# Side-chain replacements in a minibinder for an HTH hxlR-type protein

The target is an HTH hxlR-type domain-containing protein.

Target sequence: MDRGNAFDPDCPTRVVLDRIGDKWTVLVIGALEDGPLRFTEVRTRIGGVAPKVLTQTLRAMERDGLLTRTVHAQVPPRVDYELTALGTSLTAPIAMLTDWAESHLTQILASREGYDAALDAR

Starting binder sequence: PSPFEQFYGLLSPAQRRLVDEASPLYIRVFEGGDDGEEEKEELYQRAQRLLSFIYPDPDDADDFLDIYEDYYEAQR

Backbone model:
């Protein structure tokens, strides 16, 4: 069985889709696409992520085989993250979704403004 | 030993006391709910200030958080 069915609610494919639909996963893949980074470099590149949220995201990605974590137990400590081949395979699909979002941002923000203005007029 | 335990074993006794003081602040950052994000950031900054006596660059304290979180989760 090499393929799943995303429209079957019992199919494990939905677990995978939930992972790659998470914005922090998307941003981590983008941060790491040019090579390995330290934890602090990932956090700085992404910006606006709480340390707990980032560690949880990185652990989930490691569990799913999207990146490797290398720990250097030294003073100061150093932890490096690098995409696996599987994680790297997500960069193209993610870039396509990101490009779509960036290309339609103005339209989406205008729609949101109109919606919110209508709510405020009530 | 875990990466945190290996790191901890490299420290002097004075440095270990600083880590021991910072650890419960990080635990509160990990265990807090969604409320008090400003409080969690303050706790994180307090912990980083303690660790600055071991490694002054606050970016190095972020990497400590990573190895400590792993150790803490293993103890639960």
């Amino acid at each position: 069985m090499d393929r799943g069915n995303a429209f079957d609610p019992d199919c494990p494919t939905r677990v995978v889709l939930d992972r790659i639909g998470d914005k922090w996963t998307v941003l981590v893949i983008g941060a790491l696409e040019d090579g390995p980074l330290r934890f602090t470099e990932v956090r700085t590149r992404i910006g606006g992520v709480a340390p707990k949220v980032l560690t949880q995201t990185l652990r989930a990605m490691e569990r799913d085989g999207l990146l490797t974590r290398t720990v250097h137990a030294q003073v100061p400590p150093r932890v490096d993250y690098e995409l696996t081949a599987l994680g790297t395979s997500l960069t193209a699909p993610i870039a396509m979704l990101t490009d779509w979002a960036e290309s339609h941002l103005t339209q989406i923000l205008a729609s949101r403004e109109g919606y919110d203005a209508a709510l405020d007029a009530r | 030993p875990s990466p945190f335990e290996q790191f901890y074993g490299l420290l002097s006794p004075a440095q270990r006391r600083l880590v021991d003081e910072a650890s419960p602040l990080y635990i509160r950052v990990f265990e807090g709910g969604d409320d008090g994000e400003e409080e969690k950031e303050e706790l994180y900054q307090r912990a980083q200030r303690l660790l600055s006596f071991i490694y002054p660059d606050p970016d190095d304290a972020d990497d400590f958080l990573d190895i400590y979180e792993d150790y803490y989760e293993a103890q639960r």

All structures and effects on binding described here come from computational prediction, not from experiment.

## D66F

Asp66, in the binder's fourth helix, forms salt bridges with target Arg59 and Arg69, hydrogen-bonds to Tyr81 and rests against Phe39 and Val79. Replacing it with phenylalanine is predicted to diminish binding, so the starting design remains the incumbent, the best so far. The mutant cannot be placed reliably on the target, but losing a carboxylate between two arginines is a likely cost.

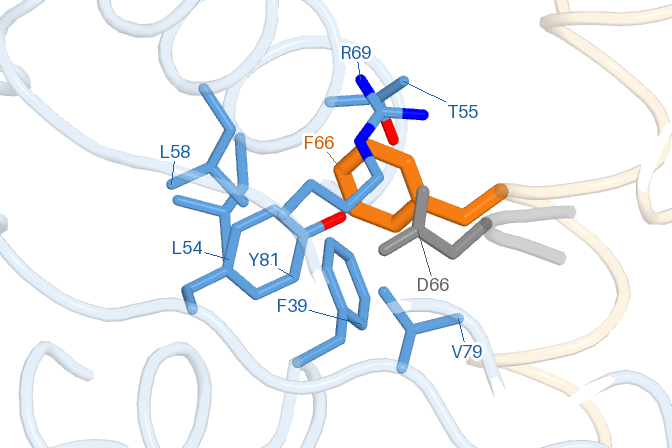
D66F, with the old side chain gray, the new one orange and target residues, including Phe39, Arg69 and Tyr81, blue. In every panel, a dashed line is a polar contact in that particular model; the discussion ignores those that don't recur across predictions.

## F7L

Phe7, in the binder's first helix, lies against Val75 and Pro77 of a target loop. With leucine here, predicted affinity rises sharply, and the mutant becomes the incumbent. Leu7 keeps Pro77 and trades Val75 for Ala73. Elsewhere, binder Ile67 shifts from target Pro77 to Val79, and binder Asp59 leaves target Thr40. Leucine may fit this loop more comfortably than a wholly nonpolar ring does.

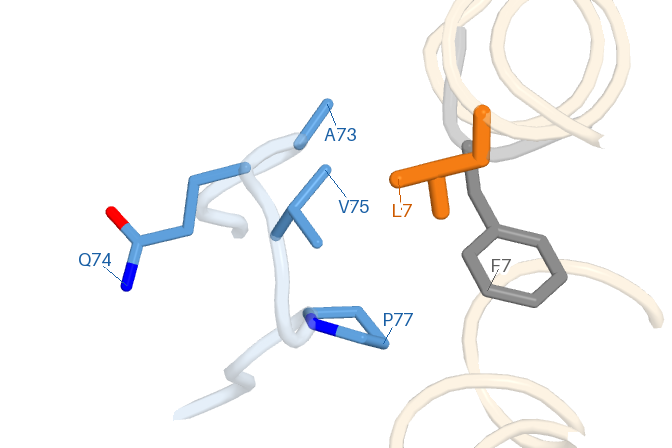
F7L beside target Ala73, Val75 and Pro77.

## L7V

Valine shortens the binder side chain that touches target Ala73 and Pro77. This mutant is expected to be a weaker binder, and Leu7 stays. Val7 retains both partners, while binder Leu10 meets target Val75 and binder Ile67 returns from Val79 to Pro77. The shorter reach may make the binder settle less favorably against the loop.

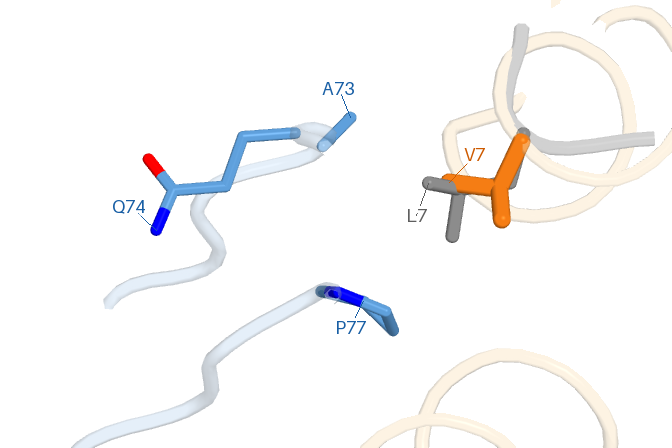
L7V with target Ala73, Gln74 and Pro77.

## D59A

In the incumbent, Asp59 of the fourth helix sits near the target's Glu41, another negative charge. Alanine in its place is predicted to boost binding and is carried forward. Ala59 only grazes target Arg38 and Thr40, so the gain probably comes from relieving repulsion.

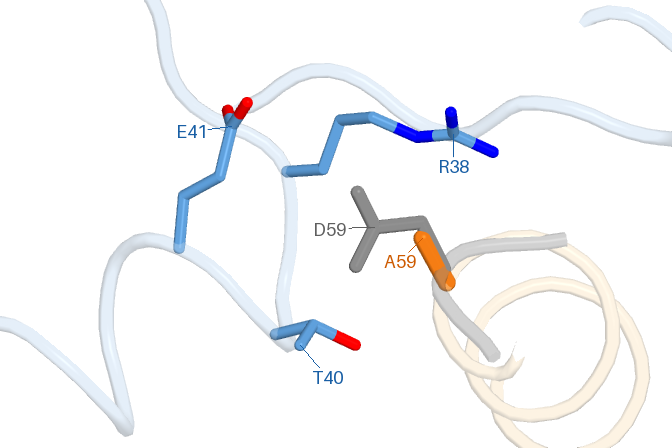
D59A near target Arg38, Thr40 and Glu41.

## D66A

Alanine removes the carboxylate through which binder Asp66 engages target Arg59, Arg69 and Tyr81. Predicted affinity falls, and aspartate is retained. Ala66 keeps only a hydrogen bond from its backbone to Arg69, and binder Glu69 no longer rests on target Thr55. Since small and large nonpolar replacements both fall short, the missing charge is a likelier cause than size.

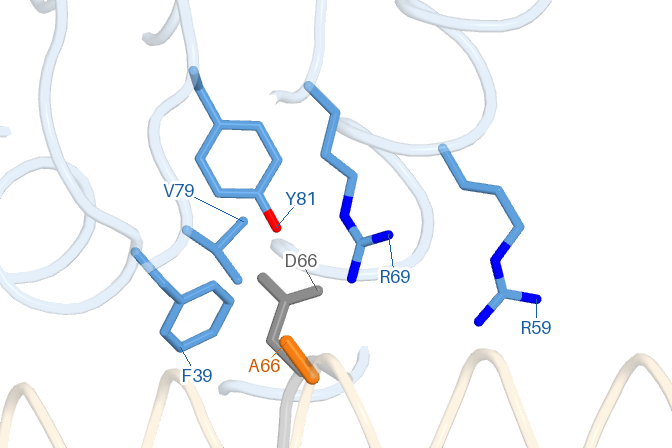
D66A among target Arg59, Arg69, Val79 and Tyr81.

## Y44D

Tyr44, in the binder's third helix, leans on target Pro51. Aspartate here is expected to reduce affinity greatly, and the incumbent stands. Asp44 finds no lasting partner, and binder Phe30 loses target Lys52 and Thr55, although binder Asp62 gains a salt bridge with target Arg43. Aromatic rings pair well with proline, and this pairing may hold one side of the interface in position.

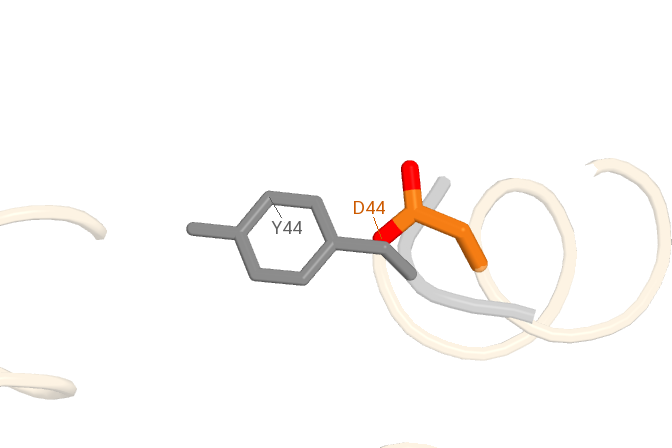
Y44D, with the earlier binder laid onto the new pose and no target residue near enough to draw.

## D63W

Asp63, in the binder's fourth helix, forms a salt bridge with target Arg38, lies against Arg78 and Val79, and hydrogen-bonds to the Val79 backbone. Tryptophan is predicted to diminish binding severely and is set aside. No trustworthy arrangement of the complex emerges. A bulky indole presumably cannot stand in for a compact charged group.

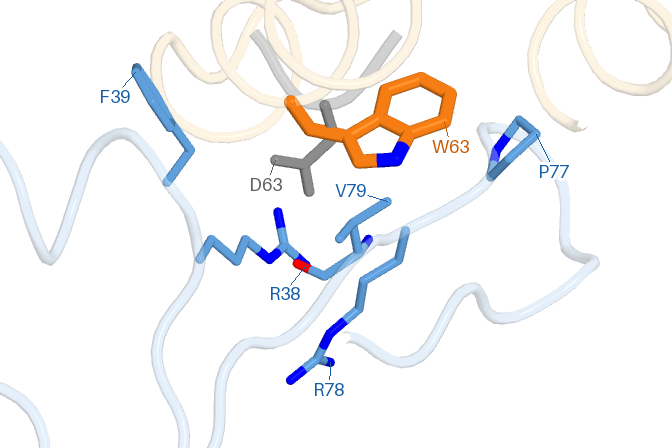
D63W beside target Arg38, Arg78 and Val79.

## E69Q

Glutamine neutralizes Glu69, a residue of the binder's fourth helix that touches target Thr55 and pairs with Arg59. Predicted affinity is essentially unchanged, so the incumbent keeps glutamate. Gln69 merely brushes both residues. This salt bridge seems to add little, perhaps because water competes well for its charges.

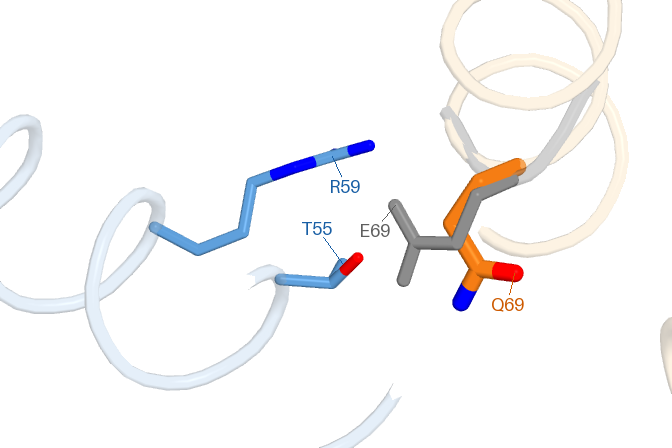
E69Q with target Thr55 and Arg59.

## F30M

Phe30, in the binder's second helix, lies against target Lys52 and Thr55, and its backbone hydrogen-bonds to Lys52. The methionine mutant is expected to be a stronger binder and takes over as the incumbent. Met30 makes the same contacts, so they do not explain the gain. A flexible chain may simply follow the target helix more closely than a rigid ring.

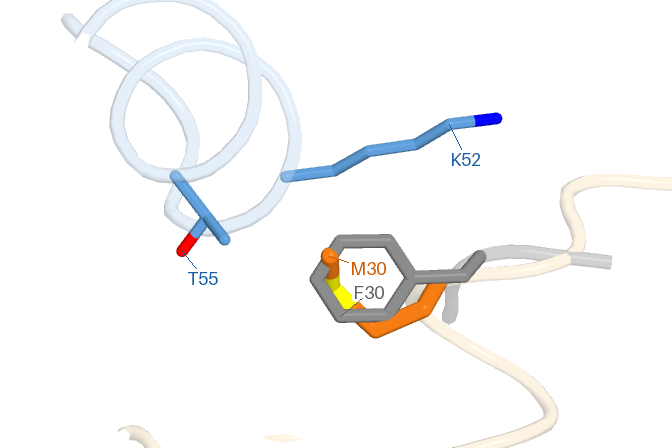
F30M against target Lys52 and Thr55.

## D63Q

Glutamine puts a longer, neutral amide where binder Asp63 holds target Arg38 and the Val79 backbone. Predicted affinity falls steeply, and Asp63 stays. The mutant's placement is too uncertain to assign contacts. Hydrogen-bonding ability alone appears insufficient here, which points to aspartate's charge, its length or both.

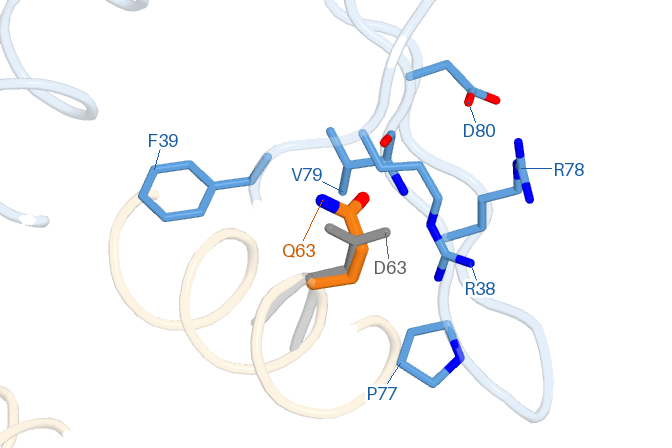
D63Q, laid onto the earlier design's pose, near target Arg38, Arg78 and Val79.

## E41K

The binder's own Glu41, in its third helix, forms a salt bridge with target Arg43. Reversing the charge with lysine has no clear effect on predicted binding, and the replacement is not adopted. Lys41 makes no persistent contact with the target. The bridge is apparently dispensable, and lysine may avoid the arginine by turning toward solvent.

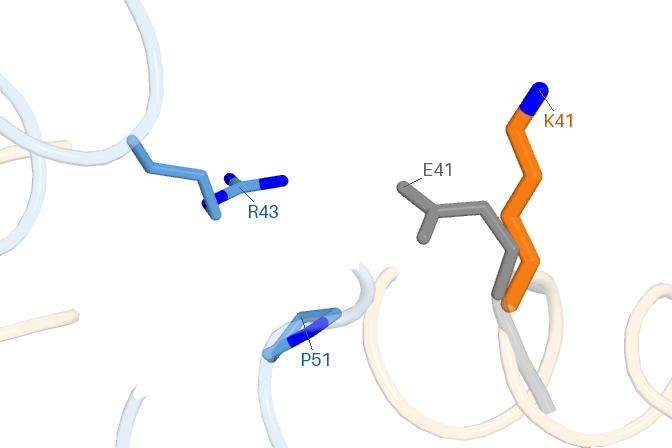
E41K with target Arg43 and Pro51.

## M30L

Leucine introduces a branch where binder Met30 lies along target Lys52 and Thr55. The replacement is expected to reduce affinity, so methionine remains. Leu30 preserves the backbone hydrogen bond to Lys52 but loses the packing against both residues. Methionine's longer, unbranched chain probably reaches a surface that leucine misses.

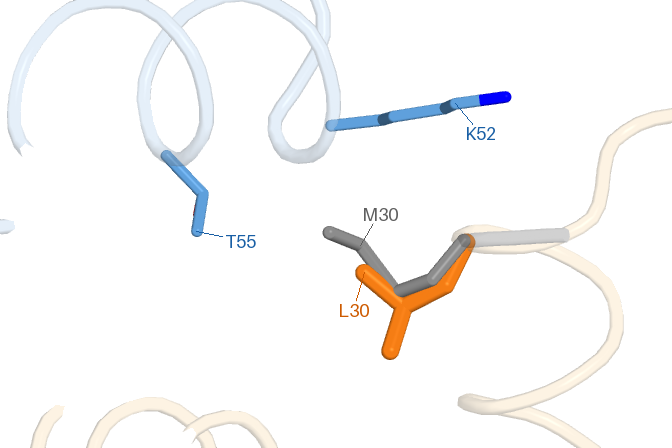
M30L beside target Lys52 and Thr55.

## D63M

Methionine offers a flexible, nonpolar chain in place of binder Asp63, the partner of target Arg38, Arg78 and Val79. The mutant is expected to be a much weaker binder and is dropped. Met63 nestles against target Phe39, Pro77 and Val79, without the salt bridge or hydrogen bond. The binder's first helix gains contacts along the target loop, but Met30 parts from target Lys52 and Thr55. Added packing seems unable to repay the loss of the polar anchor.

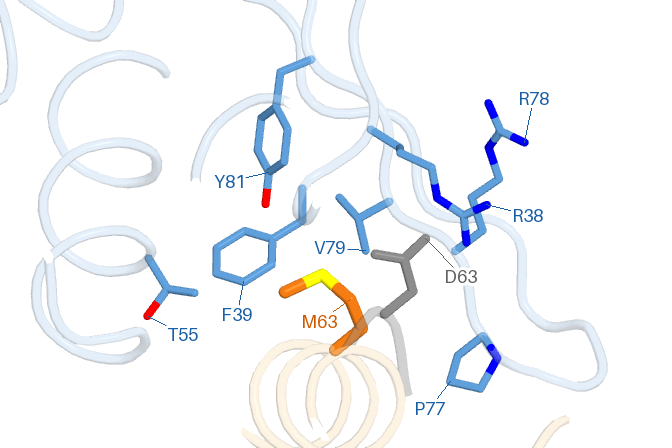
D63M among target Arg38, Phe39, Pro77 and Val79.

## D62H

Asp62, in the binder's fourth helix, touches target Phe39 and hydrogen-bonds to Thr40. With histidine, predicted affinity holds about level, and the incumbent is kept. His62 rests on both residues without that bond. Binder Met30 gains contact with target Pro51, and binder Ala59 with target Arg38, while binder Asp66 and Glu69 lose some of their contacts. These shifts may cancel.

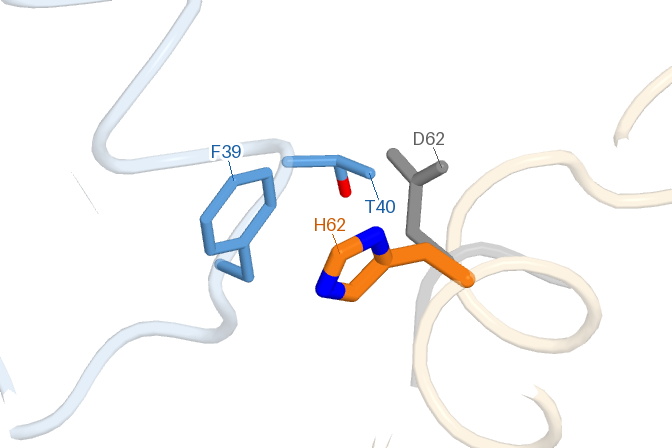
D62H next to target Phe39 and Thr40.

## A59N

Binder Ala59, in only glancing contact with target Arg38 and Thr40, becomes asparagine. Binding is predicted to be much the same, and alanine stays. Asn59 does settle against Arg38, to no evident benefit. Because asparagine resembles an uncharged aspartate, the result suggests that charge was the original residue's liability.

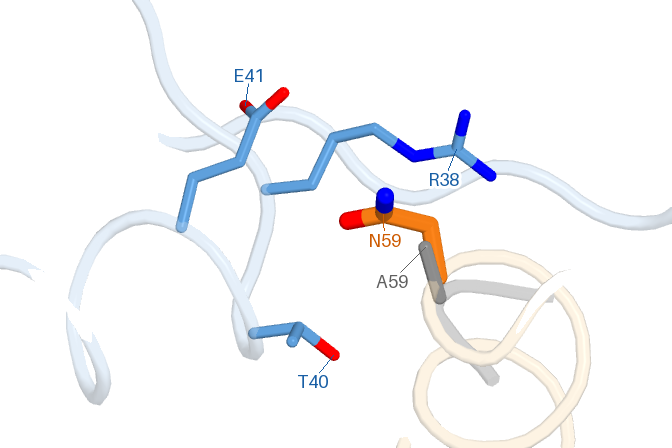
A59N near target Arg38, Thr40 and Glu41.

## G32D

Gly32, in a binder loop, scarcely reaches target Lys52. Aspartate leaves predicted affinity about where it is and is not carried forward. Asp32 forms a salt bridge with Lys52, but the cost of stripping water from the charges, or of losing glycine's backbone freedom, may offset it.

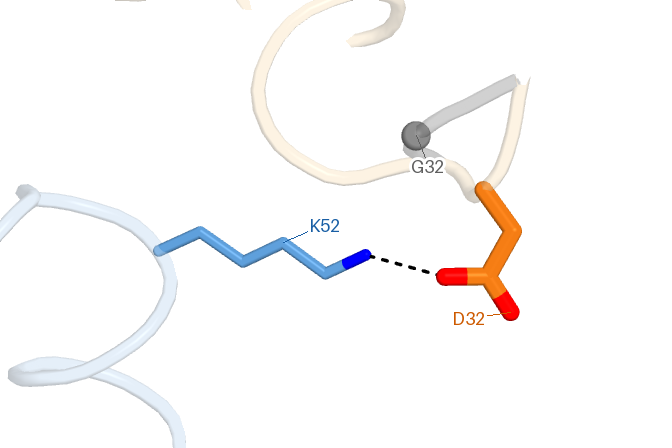
G32D with target Lys52.

## L7Y

Tyrosine returns a ring to the site where binder Leu7 touches target Ala73 and Pro77. The mutant is expected to bind about as well as the incumbent, which keeps leucine. Tyr7 lies against target Gln74 and Pro77 and hydrogen-bonds to the backbone of His72 and Gln74. Those bonds, unavailable to phenylalanine, may compensate for the ring's bulk.

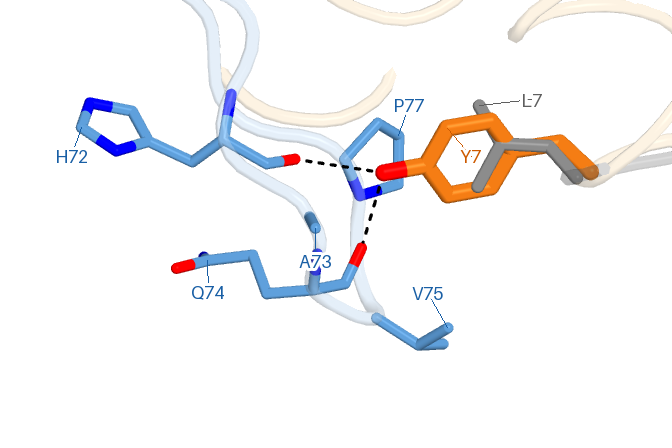
L7Y along target His72, Gln74 and Pro77.

## D63W with Met30 in place

Tryptophan again replaces binder Asp63 opposite target Arg38 and Val79, now in an incumbent carrying F30M. Once more predicted affinity falls a long way, and the mutant is discarded. Its position on the target is again unresolved. The gain at position 30 apparently cannot cover for the missing carboxylate.

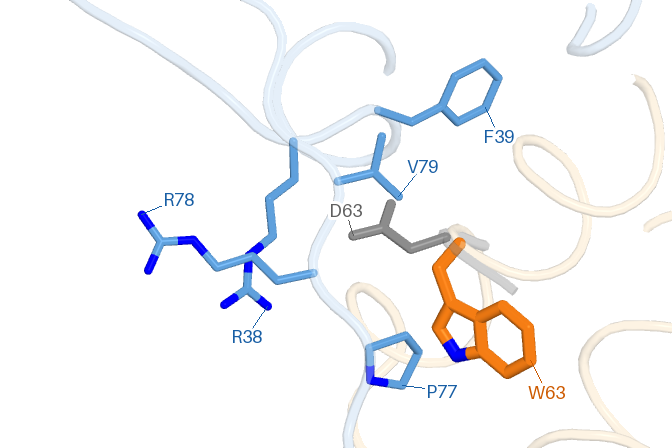
D63W with target Arg38, Phe39 and Val79.

## D63Y

Tyrosine brings a ring and a hydroxyl to the site where binder Asp63 links target Arg38 and the Val79 backbone. It is predicted to diminish binding greatly, leaving the incumbent unchanged. No dependable binding geometry is found. The hydroxyl is uncharged and probably projects too far to reproduce aspartate's bonds.

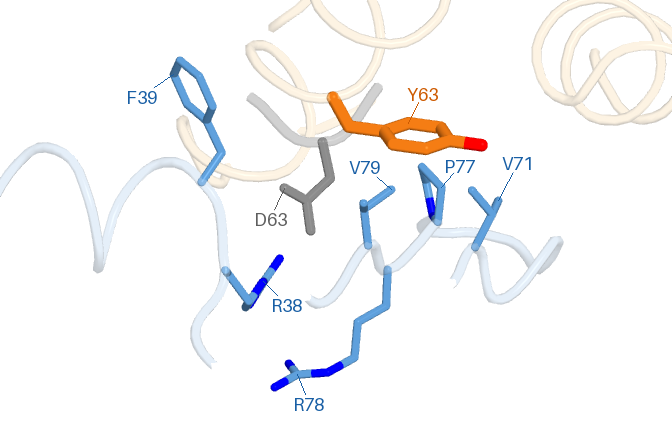
D63Y beside target Arg38, Pro77 and Val79.

## F7L+F30M+D59A

The best design overall carries F7L+F30M+D59A. It is expected to be a far stronger binder than the starting design, and its interface is predicted with confidence.

Final binder sequence: PSPFEQLYGLLSPAQRRLVDEASPLYIRVMEGGDDGEEEKEELYQRAQRLLSFIYPDPADADDFLDIYEDYYEAQR

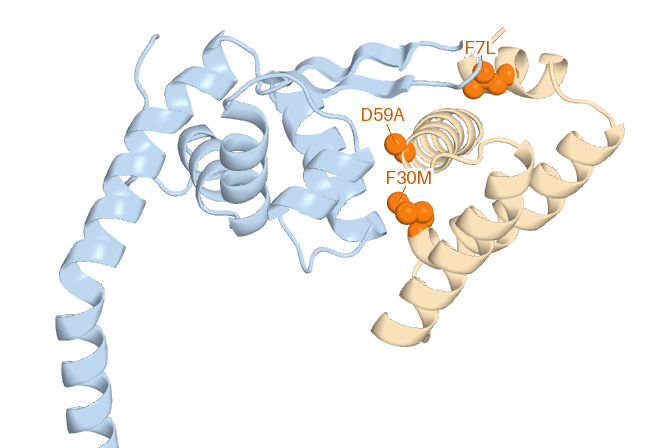
The final complex, with the target pale blue, the binder pale orange and side chains that differ from the start as orange spheres.

## What this target wants from a binder

The predictions favor an acidic fourth helix facing the target's arginines. Binder Asp63 matters most there: it joins target Arg38 to the Val79 backbone, and every replacement tried, whether aromatic, flexible or polar, carries a large predicted penalty. Binder Asp66, between target Arg59 and Arg69, is likewise preferred over alanine and phenylalanine.

Around these anchors, the predictions favor well-fitted packing. Binder Tyr44 suits target Pro51 far better than aspartate does. At binder position 30, methionine serves target Lys52 and Thr55 better than phenylalanine or leucine. At binder position 7, the target loop around Pro77 accepts leucine or a hydrogen-bonding tyrosine in preference to valine or phenylalanine. Binder position 59, near target Glu41, does best with a neutral residue such as alanine or asparagine.

Not every polar contact counts: the replacements tried at binder positions 32, 41, 62 and 69 hardly move predicted affinity, even when they make or break a salt bridge. The changes to avoid in the binder are removing the carboxylate at 63 or 66, trading the ring at 44 for a small acid, and placing a negative charge at 59.